Student: Which surface of the target does this minibinder cover?

Tutor: The target is a DinB family protein from Hymenobacter. The 89-residue binder lies across several of its helices and the neighbouring loops, a surface mixing hydrophobic patches with histidines and positively charged side chains. All structures and outcomes here are computed, with no experimental confirmation.

Student: The target sequence is: MNHRLHLKFEQLERATERLLASAEALGADKTKAPAAGQWSAVQVVHHLLFIEGNIVQYVQKKMQSEELLPKISLFTRLRVQFVRLLLRLPGLKFKAPRGVATLTDTGEVPTLPEMRKTWEASRRQLERLLNEFPSRQLNRAVFPHPRSGRITIYQVMEHLVDHLLHHQQQMSRITKALRPAGAVRTADAQA

The starting binder is: SSGYTHAEVVEYFRRVMREGSEEGIRELRAFLERYYEEARRRGDKASQLLALALHLGLSLSQAEDEEDIKMMKKMRKQEVAEVLGDNGQ

Here is the predicted structure of the unmutated complex.
């Protein structure tokens, strides 16, 4: 495995275990949302597993194909003009996708033991992918991230780690919000 | 910074996309990321969602592959769910 990828993979493994341990420590509270419309701990875990699984599957498919070198095309130019046209429309407002947070309610999320097992299998797939990753592809775009654009395998690994660390902070907030009533919790609710 | 109105952010986006320079697009992407992160820190969900919409528009403008487009939209849908599902405080 490339040394830089190896360091990020180990960091990802530590961050994943920390997150899972935090969710498990909630016991029965792991399925409780701290407020209506907010995610429970198991929903956070499911989201992370879903995102990583889709990224790994996509990159594996791209590594089996030699279609990593897209040229600037007429379709790209037309798409740019279409986006520019949409942004000229008066009163354009962003609307949140309906029901996305509701569809991820605890009633349809796998158990933590099931998700831990699934994540272990996905992580072995990622490890194999990184071990077999061609050196000539290390600096090529392998994943189309909606915020970062087309990113390399290095940037994929950095994103996976950062995403875990971001949600570890959310997990801490969930834990605080679900504590029995106290001065800290009351102050947070008034802030 | 958090001092920009939504209209100002959209106008900056439109100007950069109209000009289409690689340097301008790179600067816009960095600005949208800072704008998103500042909005997230202050719990401003409306600004977060605007930043995500503009980020997607920028990334789709550079996409050439239908499979890439589907993946970007799938990931964006999860980013929106994340913003709506986070207690953000």
């Amino acid at each position: 495995m490339n040394h830089r990828l190896h360091l990020k993979f180990e960091q990802l493994e530590r961050a994943t275990e920390r997150l899972l341990a935090s969710a498990e420590a909630l016991g029965a509270d792991k399925t409780k949302a701290p407020a209506a419309g907010q995610w429970s701990a198991v929903q956070v875990v499911h989201h992370l597993l879903f995102i990583e699984g889709n990224i790994v599957q996509y990159v594996q498919k791209k590594m089996q194909s030699e279609e990593l070198l897209p040229k600037i095309s007429l379709f790209t130019r037309l798409r740019v003009q279409f986006v520019r046209l949409l942004l000229r429309l008066p009163g354009l407002k962003f609307k949140a996708p309906r029901g996305v947070a509701t569809l991820t309610d605890t009633g349809e999320v796998p158990t933590l033991p099931e998700m831990r097992k699934t994540w272990e299998a996905s992580r072995r797939q990622l490890e194999r992918l990184l071990n077999e990753f061609p050196s000539r592809q290390l600096n090529r775009a392998v994943f189309p991230h909606p915020r970062s654009g087309r990113i390399t395998i290095y940037q994929v690994m950095e994103h996976l780690v950062d995403h875990l660390l971001h949600h570890q902070q959310q997990m801490s907030r969930i834990t605080k919000a679900l504590r029995p009533a106290g001065a800290v919790r009351t102050a947070d609710a008034q802030a | 910074s958090s001092g920009y109105t939504h209209a100002e952010v959209v106008e900056y986006f439109r100007r950069v996309m109209r000009e289409g320079s690689e340097e301008g697009i790179r600067e816009l992407r960095a600005f949208l990321e800072r704008y998103y992160e500042e909005a997230r820190r202050r719990g401003d969900k409306a600004s977060q969602l605007l930043a995500l919409a503009l980020h997607l528009g920028l990334s789709l403008s550079q996409a050439e592959d239908e499979e890439d487009i589907k993946m970007m939209k799938k990931m964006r849908k999860q980013e929106v769910a994340e913003v709506l599902g986070d207690n953000g405080q």

Could you estimate whether M75Y in the binder strengthens, weakens or preserves binding?

Tutor: Strengthens, by this estimate. M75, in binder helix 4, rests against target I51, F143 and P146. Tyrosine keeps those partners and adds I55 and H145, so its ring probably fills this largely hydrophobic site better. Although binder R14 and L49 lose some packing, this mutant becomes the current lead.

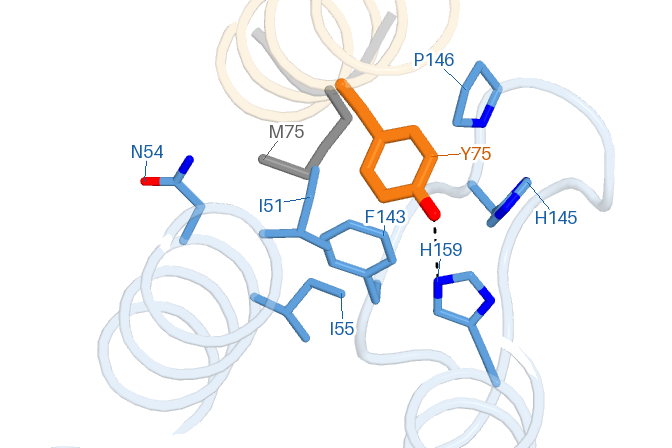
M75Y among target I51, I55, F143, H145 and P146, with the old side chain gray, the new one orange and target residues blue. Each close-up shows one of several predicted models, with close polar atoms joined by dashes; some don't hold up in repeat predictions, and the text doesn't count them.

Student: Does A46I/E79D retain, exceed or fall short of the current lead's predicted binding?

Tutor: It falls far short, with no reliable placement on the target. Binder A46 has no steady target partner, whereas E79 in helix 4 forms a salt bridge with target R147. Aspartate may be too short for that bridge, but either substitution could be responsible.

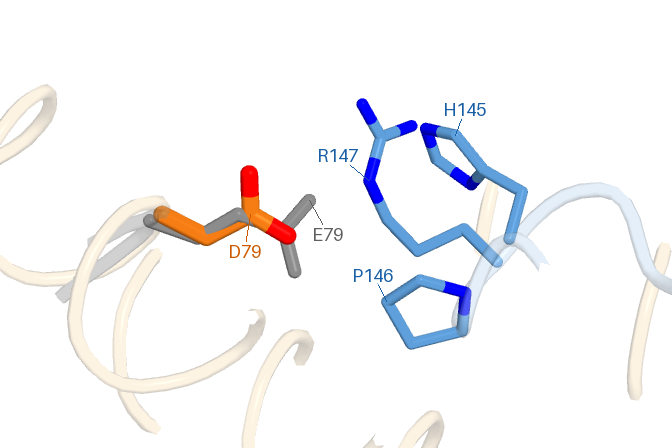
E79D, laid onto the earlier pose, near target H145, P146 and R147.

Student: Does L50F/E67H bring about stronger binding?

Tutor: No, predicted binding weakens greatly, and the pose becomes uncertain. Binder E67 in helix 4 pairs with target K61, an attraction that a mostly neutral histidine would reduce. Binder L50 in helix 3 has no steady target contact, though added bulk there could also matter.

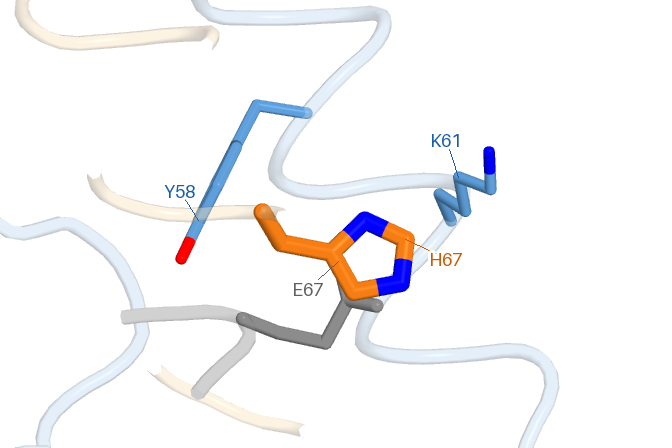
E67H beside target Y58 and K61.

Student: What is your best estimate for A53L: stronger, weaker or unchanged?

Tutor: Much weaker, by this estimate. A53 in binder helix 3 sits against target F94, and the mutant has no dependable pose. Leucine often suits an aromatic neighbour, but this spot may only have room for a small side chain.

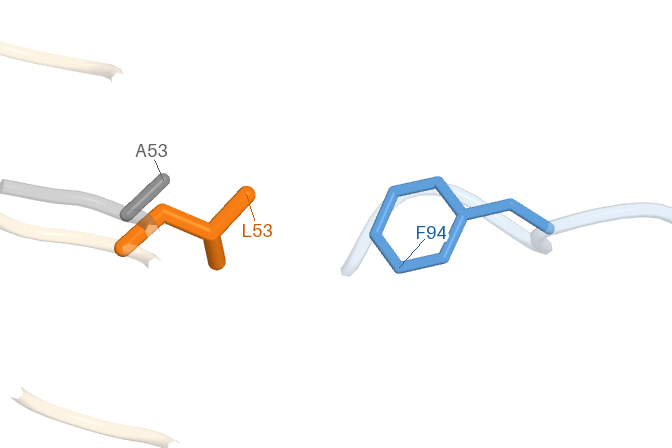
A53L beside target F94.

Student: Does R14L/Q78V match, exceed or fall short of the current lead?

Tutor: It falls far short in the prediction, leaving the docking unresolved. R14 in binder helix 1 only grazes target L87, L89 and P90, while Q78 in helix 4 lies against target F50 and I51. Valine is shorter and less suited to helices, which may contribute, though its effect is not isolated.

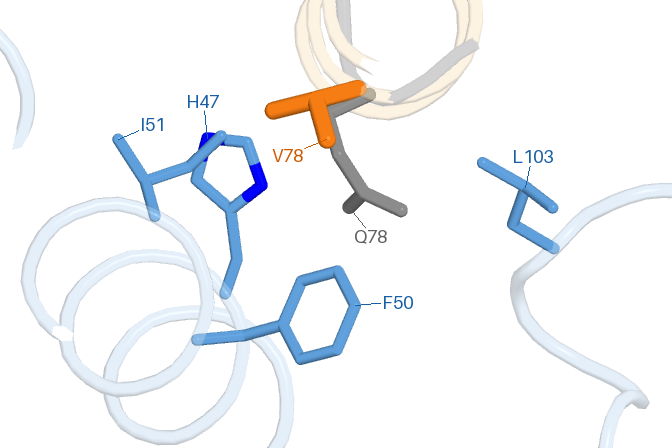
Q78V, laid onto the earlier pose, near target H47, F50 and I51.

Student: Does E33K give stronger binding?

Tutor: No, modelled binding weakens sharply, and no trustworthy pose emerges. E33 in binder helix 2 forms a salt bridge with target R147. Lysine reverses the charge, presumably turning attraction into repulsion.

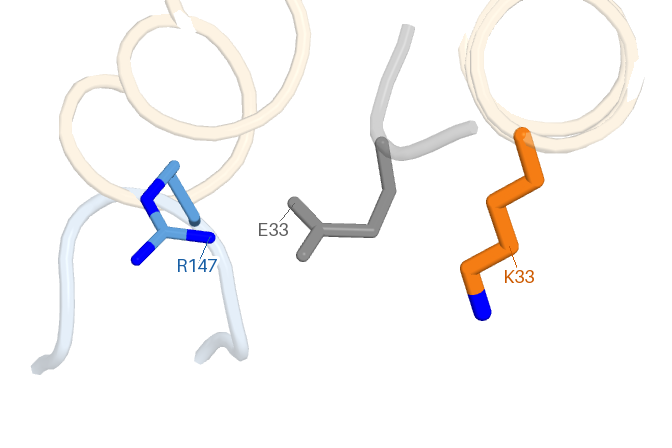
E33K, laid onto the earlier pose, beside target R147.

Student: Would you expect L50I/E67K to strengthen, weaken or preserve binding?

Tutor: Weaken it greatly, by this estimate, with the binder's position left in doubt. Lysine at binder position 67 would face target K61 with a like charge. Both mutants that remove E67 fare badly, but both also alter binder L50, so the cause stays open.

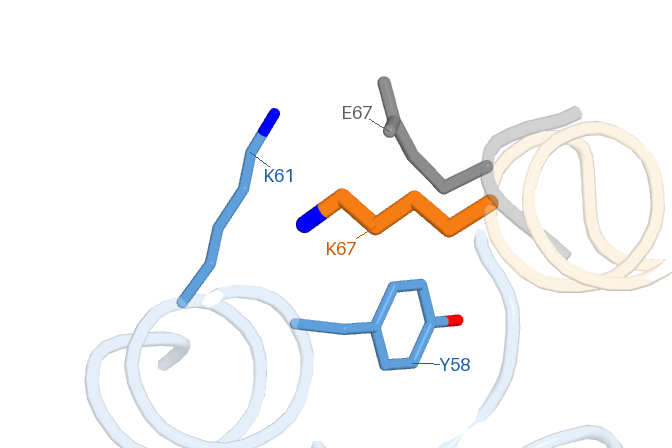
E67K, laid onto the earlier pose, beside target Y58 and K61.

Student: Does E64D/D65P retain the current lead's binding, exceed it or fall short?

Tutor: It is predicted to fall far short, and cannot be placed reliably. In the binder loop before helix 4, E64 touches target I72 and D65 pairs with target K62. Shortening the first could cost reach, while proline removes a charge and restricts the backbone.

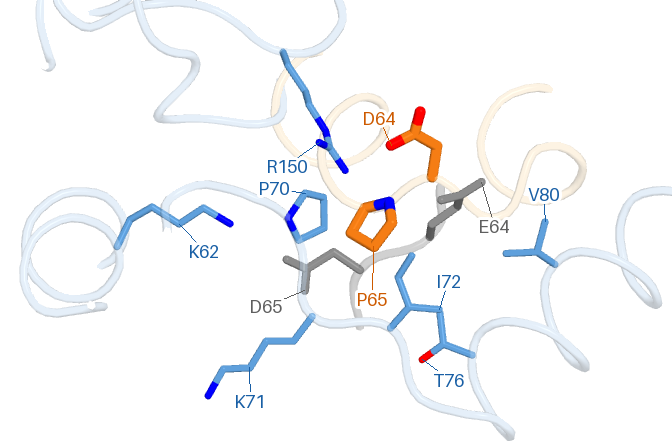
E64D/D65P, laid onto the earlier pose, near target K62, I72 and R150.

Student: Does D86A bring about stronger binding?

Tutor: No, predicted binding weakens. D86, late in binder helix 4, forms a salt bridge with target R173. Alanine instead touches target W39 and makes a backbone hydrogen bond to Q170, while binder N87 loses target Q38 and R173. The new contacts apparently do not make up for the old.

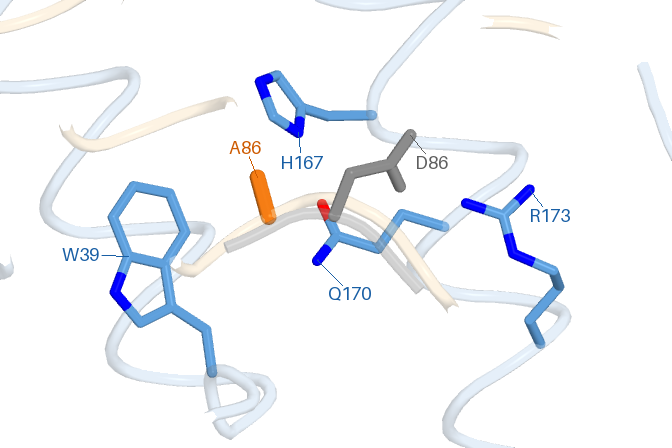
D86A near target W39, Q170 and R173.

Student: Could you estimate whether K74F/D86E strengthens, weakens or preserves binding?

Tutor: Strengthens, by this estimate. In binder helix 4, K74 hydrogen-bonds to target N54, whereas phenylalanine lies against both N54 and F50. Binder E86 gives up the bridge to target R173 for a hydrogen bond to H166 and contact with Q170. Aromatic packing, the longer acid or both may help. Binder N87 again loses its contacts, so they seem dispensable. Both substitutions join M75Y in the current lead.

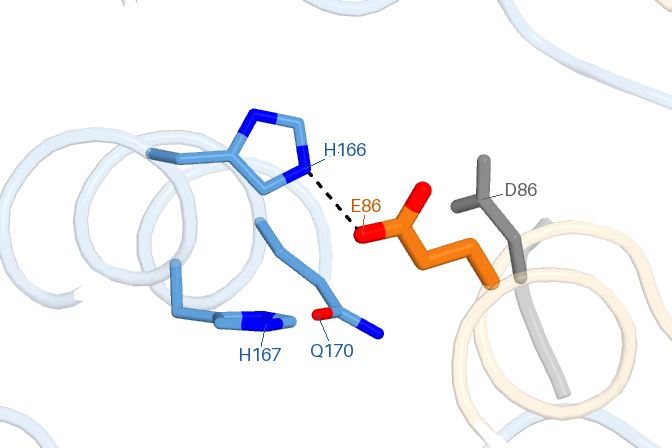
D86E near target H166, H167 and Q170, with the old binder laid onto the new pose.

Student: Does Y36W/E86S retain, exceed or fall short of that lead's binding?

Tutor: It falls far short in the prediction. Position 36 in binder helix 2 contacts target R147 with either ring. Serine at binder position 86 loses the hydrogen bond to target H166 and only brushes Q38 and Q170. That is the more visible loss, but tryptophan may share the blame.

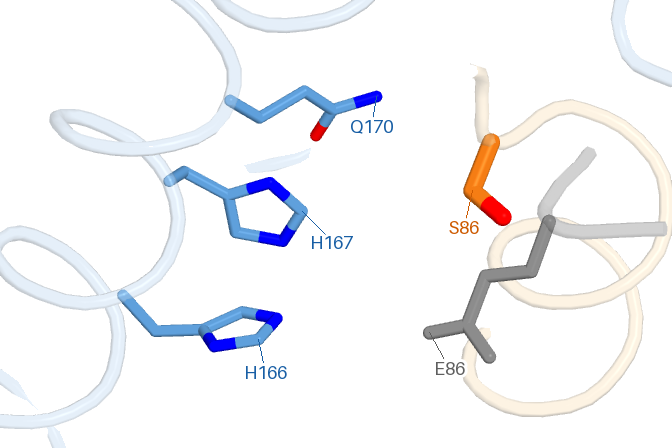
E86S near target H166, H167 and Q170.

Student: Does N87P make binding stronger?

Tutor: No, computed binding is far weaker. Binder N87 only skims target Q38. Proline makes fuller contact there, the binder shifts, and its E64 meets target F75. Those gains do not explain the drop, but proline may distort the end of helix 4.

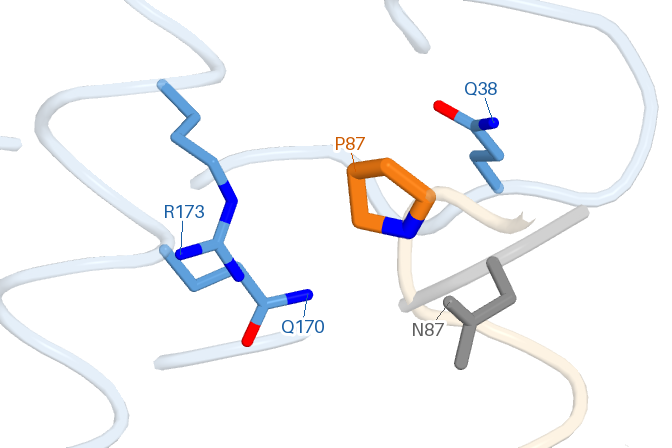
N87P near target Q38, Q170 and R173, with the old binder laid onto the new pose.

Student: By your estimate, does E82F/G88K strengthen, weaken or preserve binding?

Tutor: The estimate is a severe weakening, with no credible pose. E82 in binder helix 4 rests against target W39 and hydrogen-bonds to H47, H163 and H167, bonds that phenylalanine cannot make. G88 in the binder's tail hardly reaches the target, so losing E82 is the likelier cause, though unproven.

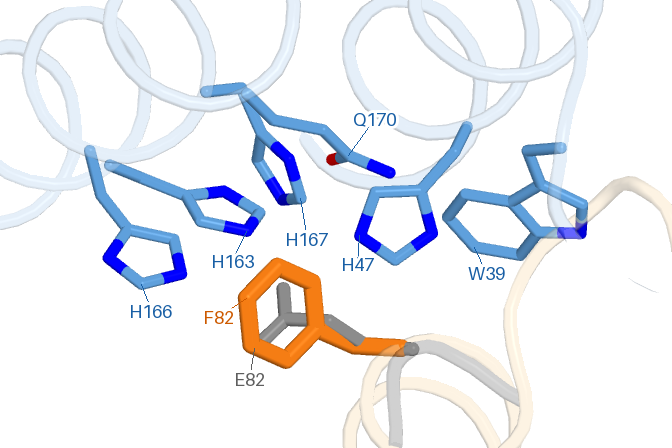
E82F, laid onto the earlier pose, among target W39, H47, H163 and H167.

Student: Does L84I retain, exceed or fall short of the current lead's binding?

Tutor: It roughly retains the predicted binding. L84 in binder helix 4 contacts target V100, whereas isoleucine just grazes G37 and A101, and binder S61 picks up target R84. The position seems to tolerate either shape, and the substitution is not carried forward.

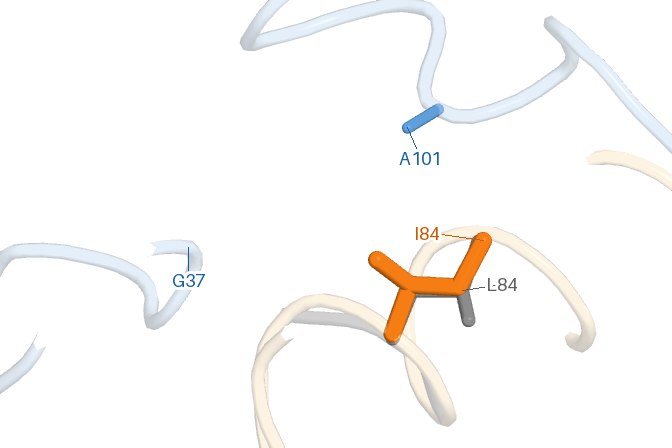
L84I near target G37 and A101, with the old binder laid onto the new pose.

Student: Does Y36P/R42K bring about stronger binding?

Tutor: No, modelled binding weakens greatly. Both sit in binder helix 2, where position 42 has no steady target contact before or after. Proline loses Y36's contact with target R147. Binder E33 also loses its bridge to that arginine, R40 its hydrogen bond to target H166, and E82 its contact with target W39. Such scattered losses suggest that proline disturbs the helix, though it is not tested alone.

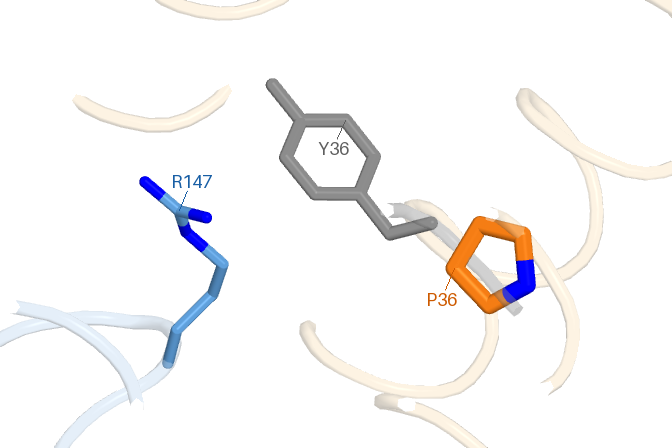
Y36P beside target R147.

Student: Would K45Q/D68P strengthen, weaken or preserve binding?

Tutor: Weaken it greatly, by this estimate, and the pose is unreliable. K45 in binder helix 3 lacks a steady target partner. D68 in helix 4 bridges to target K62 and R150, hydrogen-bonds to Y58 and touches P144. Proline would forfeit those polar interactions and might strain the helix, a plausible reason for the pair's result.

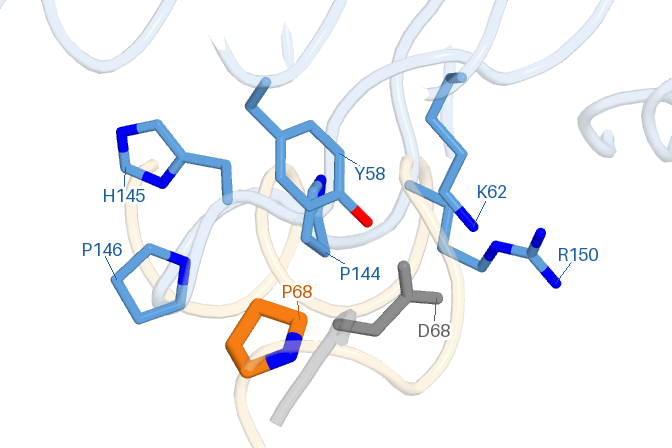
D68P, laid onto the earlier pose, among target Y58, K62, P144 and R150.

Student: Does M72L/A81L match, exceed or fall short of the current lead?

Tutor: It exceeds it in predicted binding. In binder helix 4, L72 keeps methionine's contacts with target P144 and P146, while L81 keeps target W39 and exchanges L103 for V100. The pose shifts, bringing binder L50 against target F94 and binder E64 into a salt bridge with target R150. The gain could come from either leucine's fit or from that repositioning. Both substitutions enter the current lead.

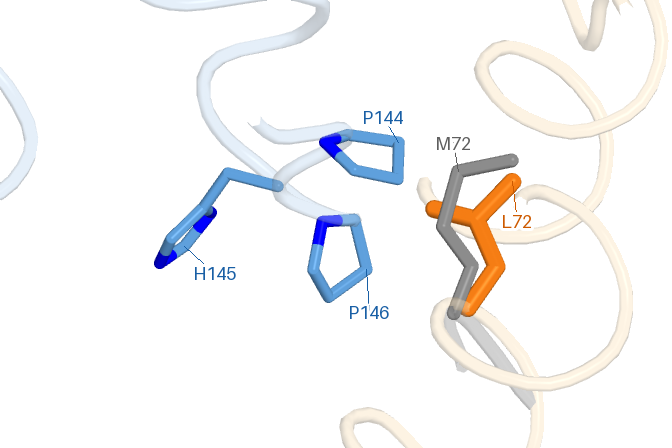
M72L near target P144, H145 and P146, with the old binder laid onto the new pose.

Student: Does E33Q/G85A give stronger binding than that lead?

Tutor: No, predicted binding weakens. Binder Q33 offers target R147 a hydrogen bond in place of a salt bridge. In binder helix 4, A85 touches target W39 but lacks glycine's backbone hydrogen bond to it. Binder Y75 also loses a hydrogen bond to target H145. New packing against target L87 and rearranged contacts at F94 apparently fail to offset these polar losses.

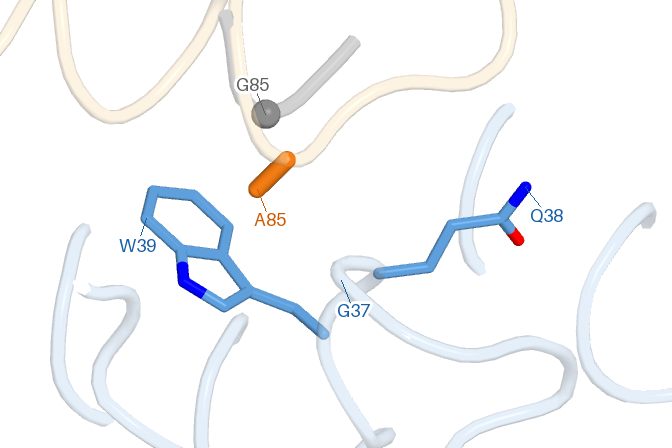
G85A near target G37, Q38 and W39.

Student: Which design is best overall?

Tutor: The one carrying M72L/K74F/M75Y/A81L/D86E. It is predicted to bind far better than the start, with a confidently modelled interface.

Its sequence is: SSGYTHAEVVEYFRRVMREGSEEGIRELRAFLERYYEEARRRGDKASQLLALALHLGLSLSQAEDEEDIKMLKFYRKQEVLEVLGENGQ

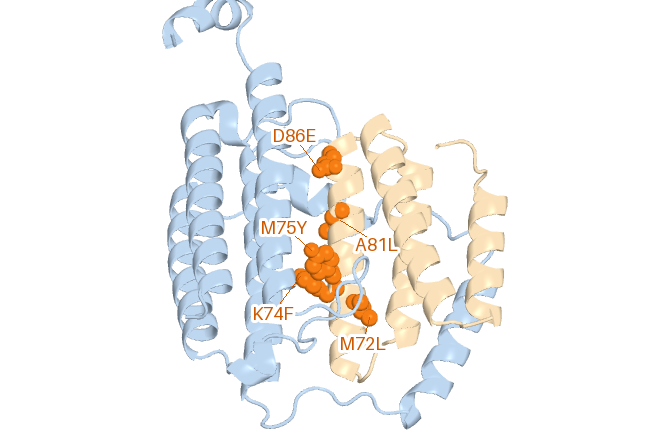
The final complex, with the target pale blue, the binder pale orange and side chains that differ from the start as orange spheres.

Student: What does this target want from a binder?

Tutor: The predictions favor a helix 4 with substantial hydrophobic side chains. The clearest case is binder Y75, set among target I51, I55 and F143. Binder F74 against target F50, L72 against the target's loop prolines and L81 against target W39 are supported only as members of pairs.

They also favor well-placed acids: binder E33 and E79 at target R147, with binder Y36 alongside; E82 and E86 at the target's histidines; and D65, E67 and D68 facing target K62, K61 and R150. Much of that evidence also comes from double mutants. Small residues seem best at binder position 53, beside target F94, and possibly at 85, where the two backbones meet.

The predictions argue against reversing the charge at binder position 33, crowding position 53, shortening or neutralizing the interface acids, and putting proline into the contacting helices or the loop before helix 4.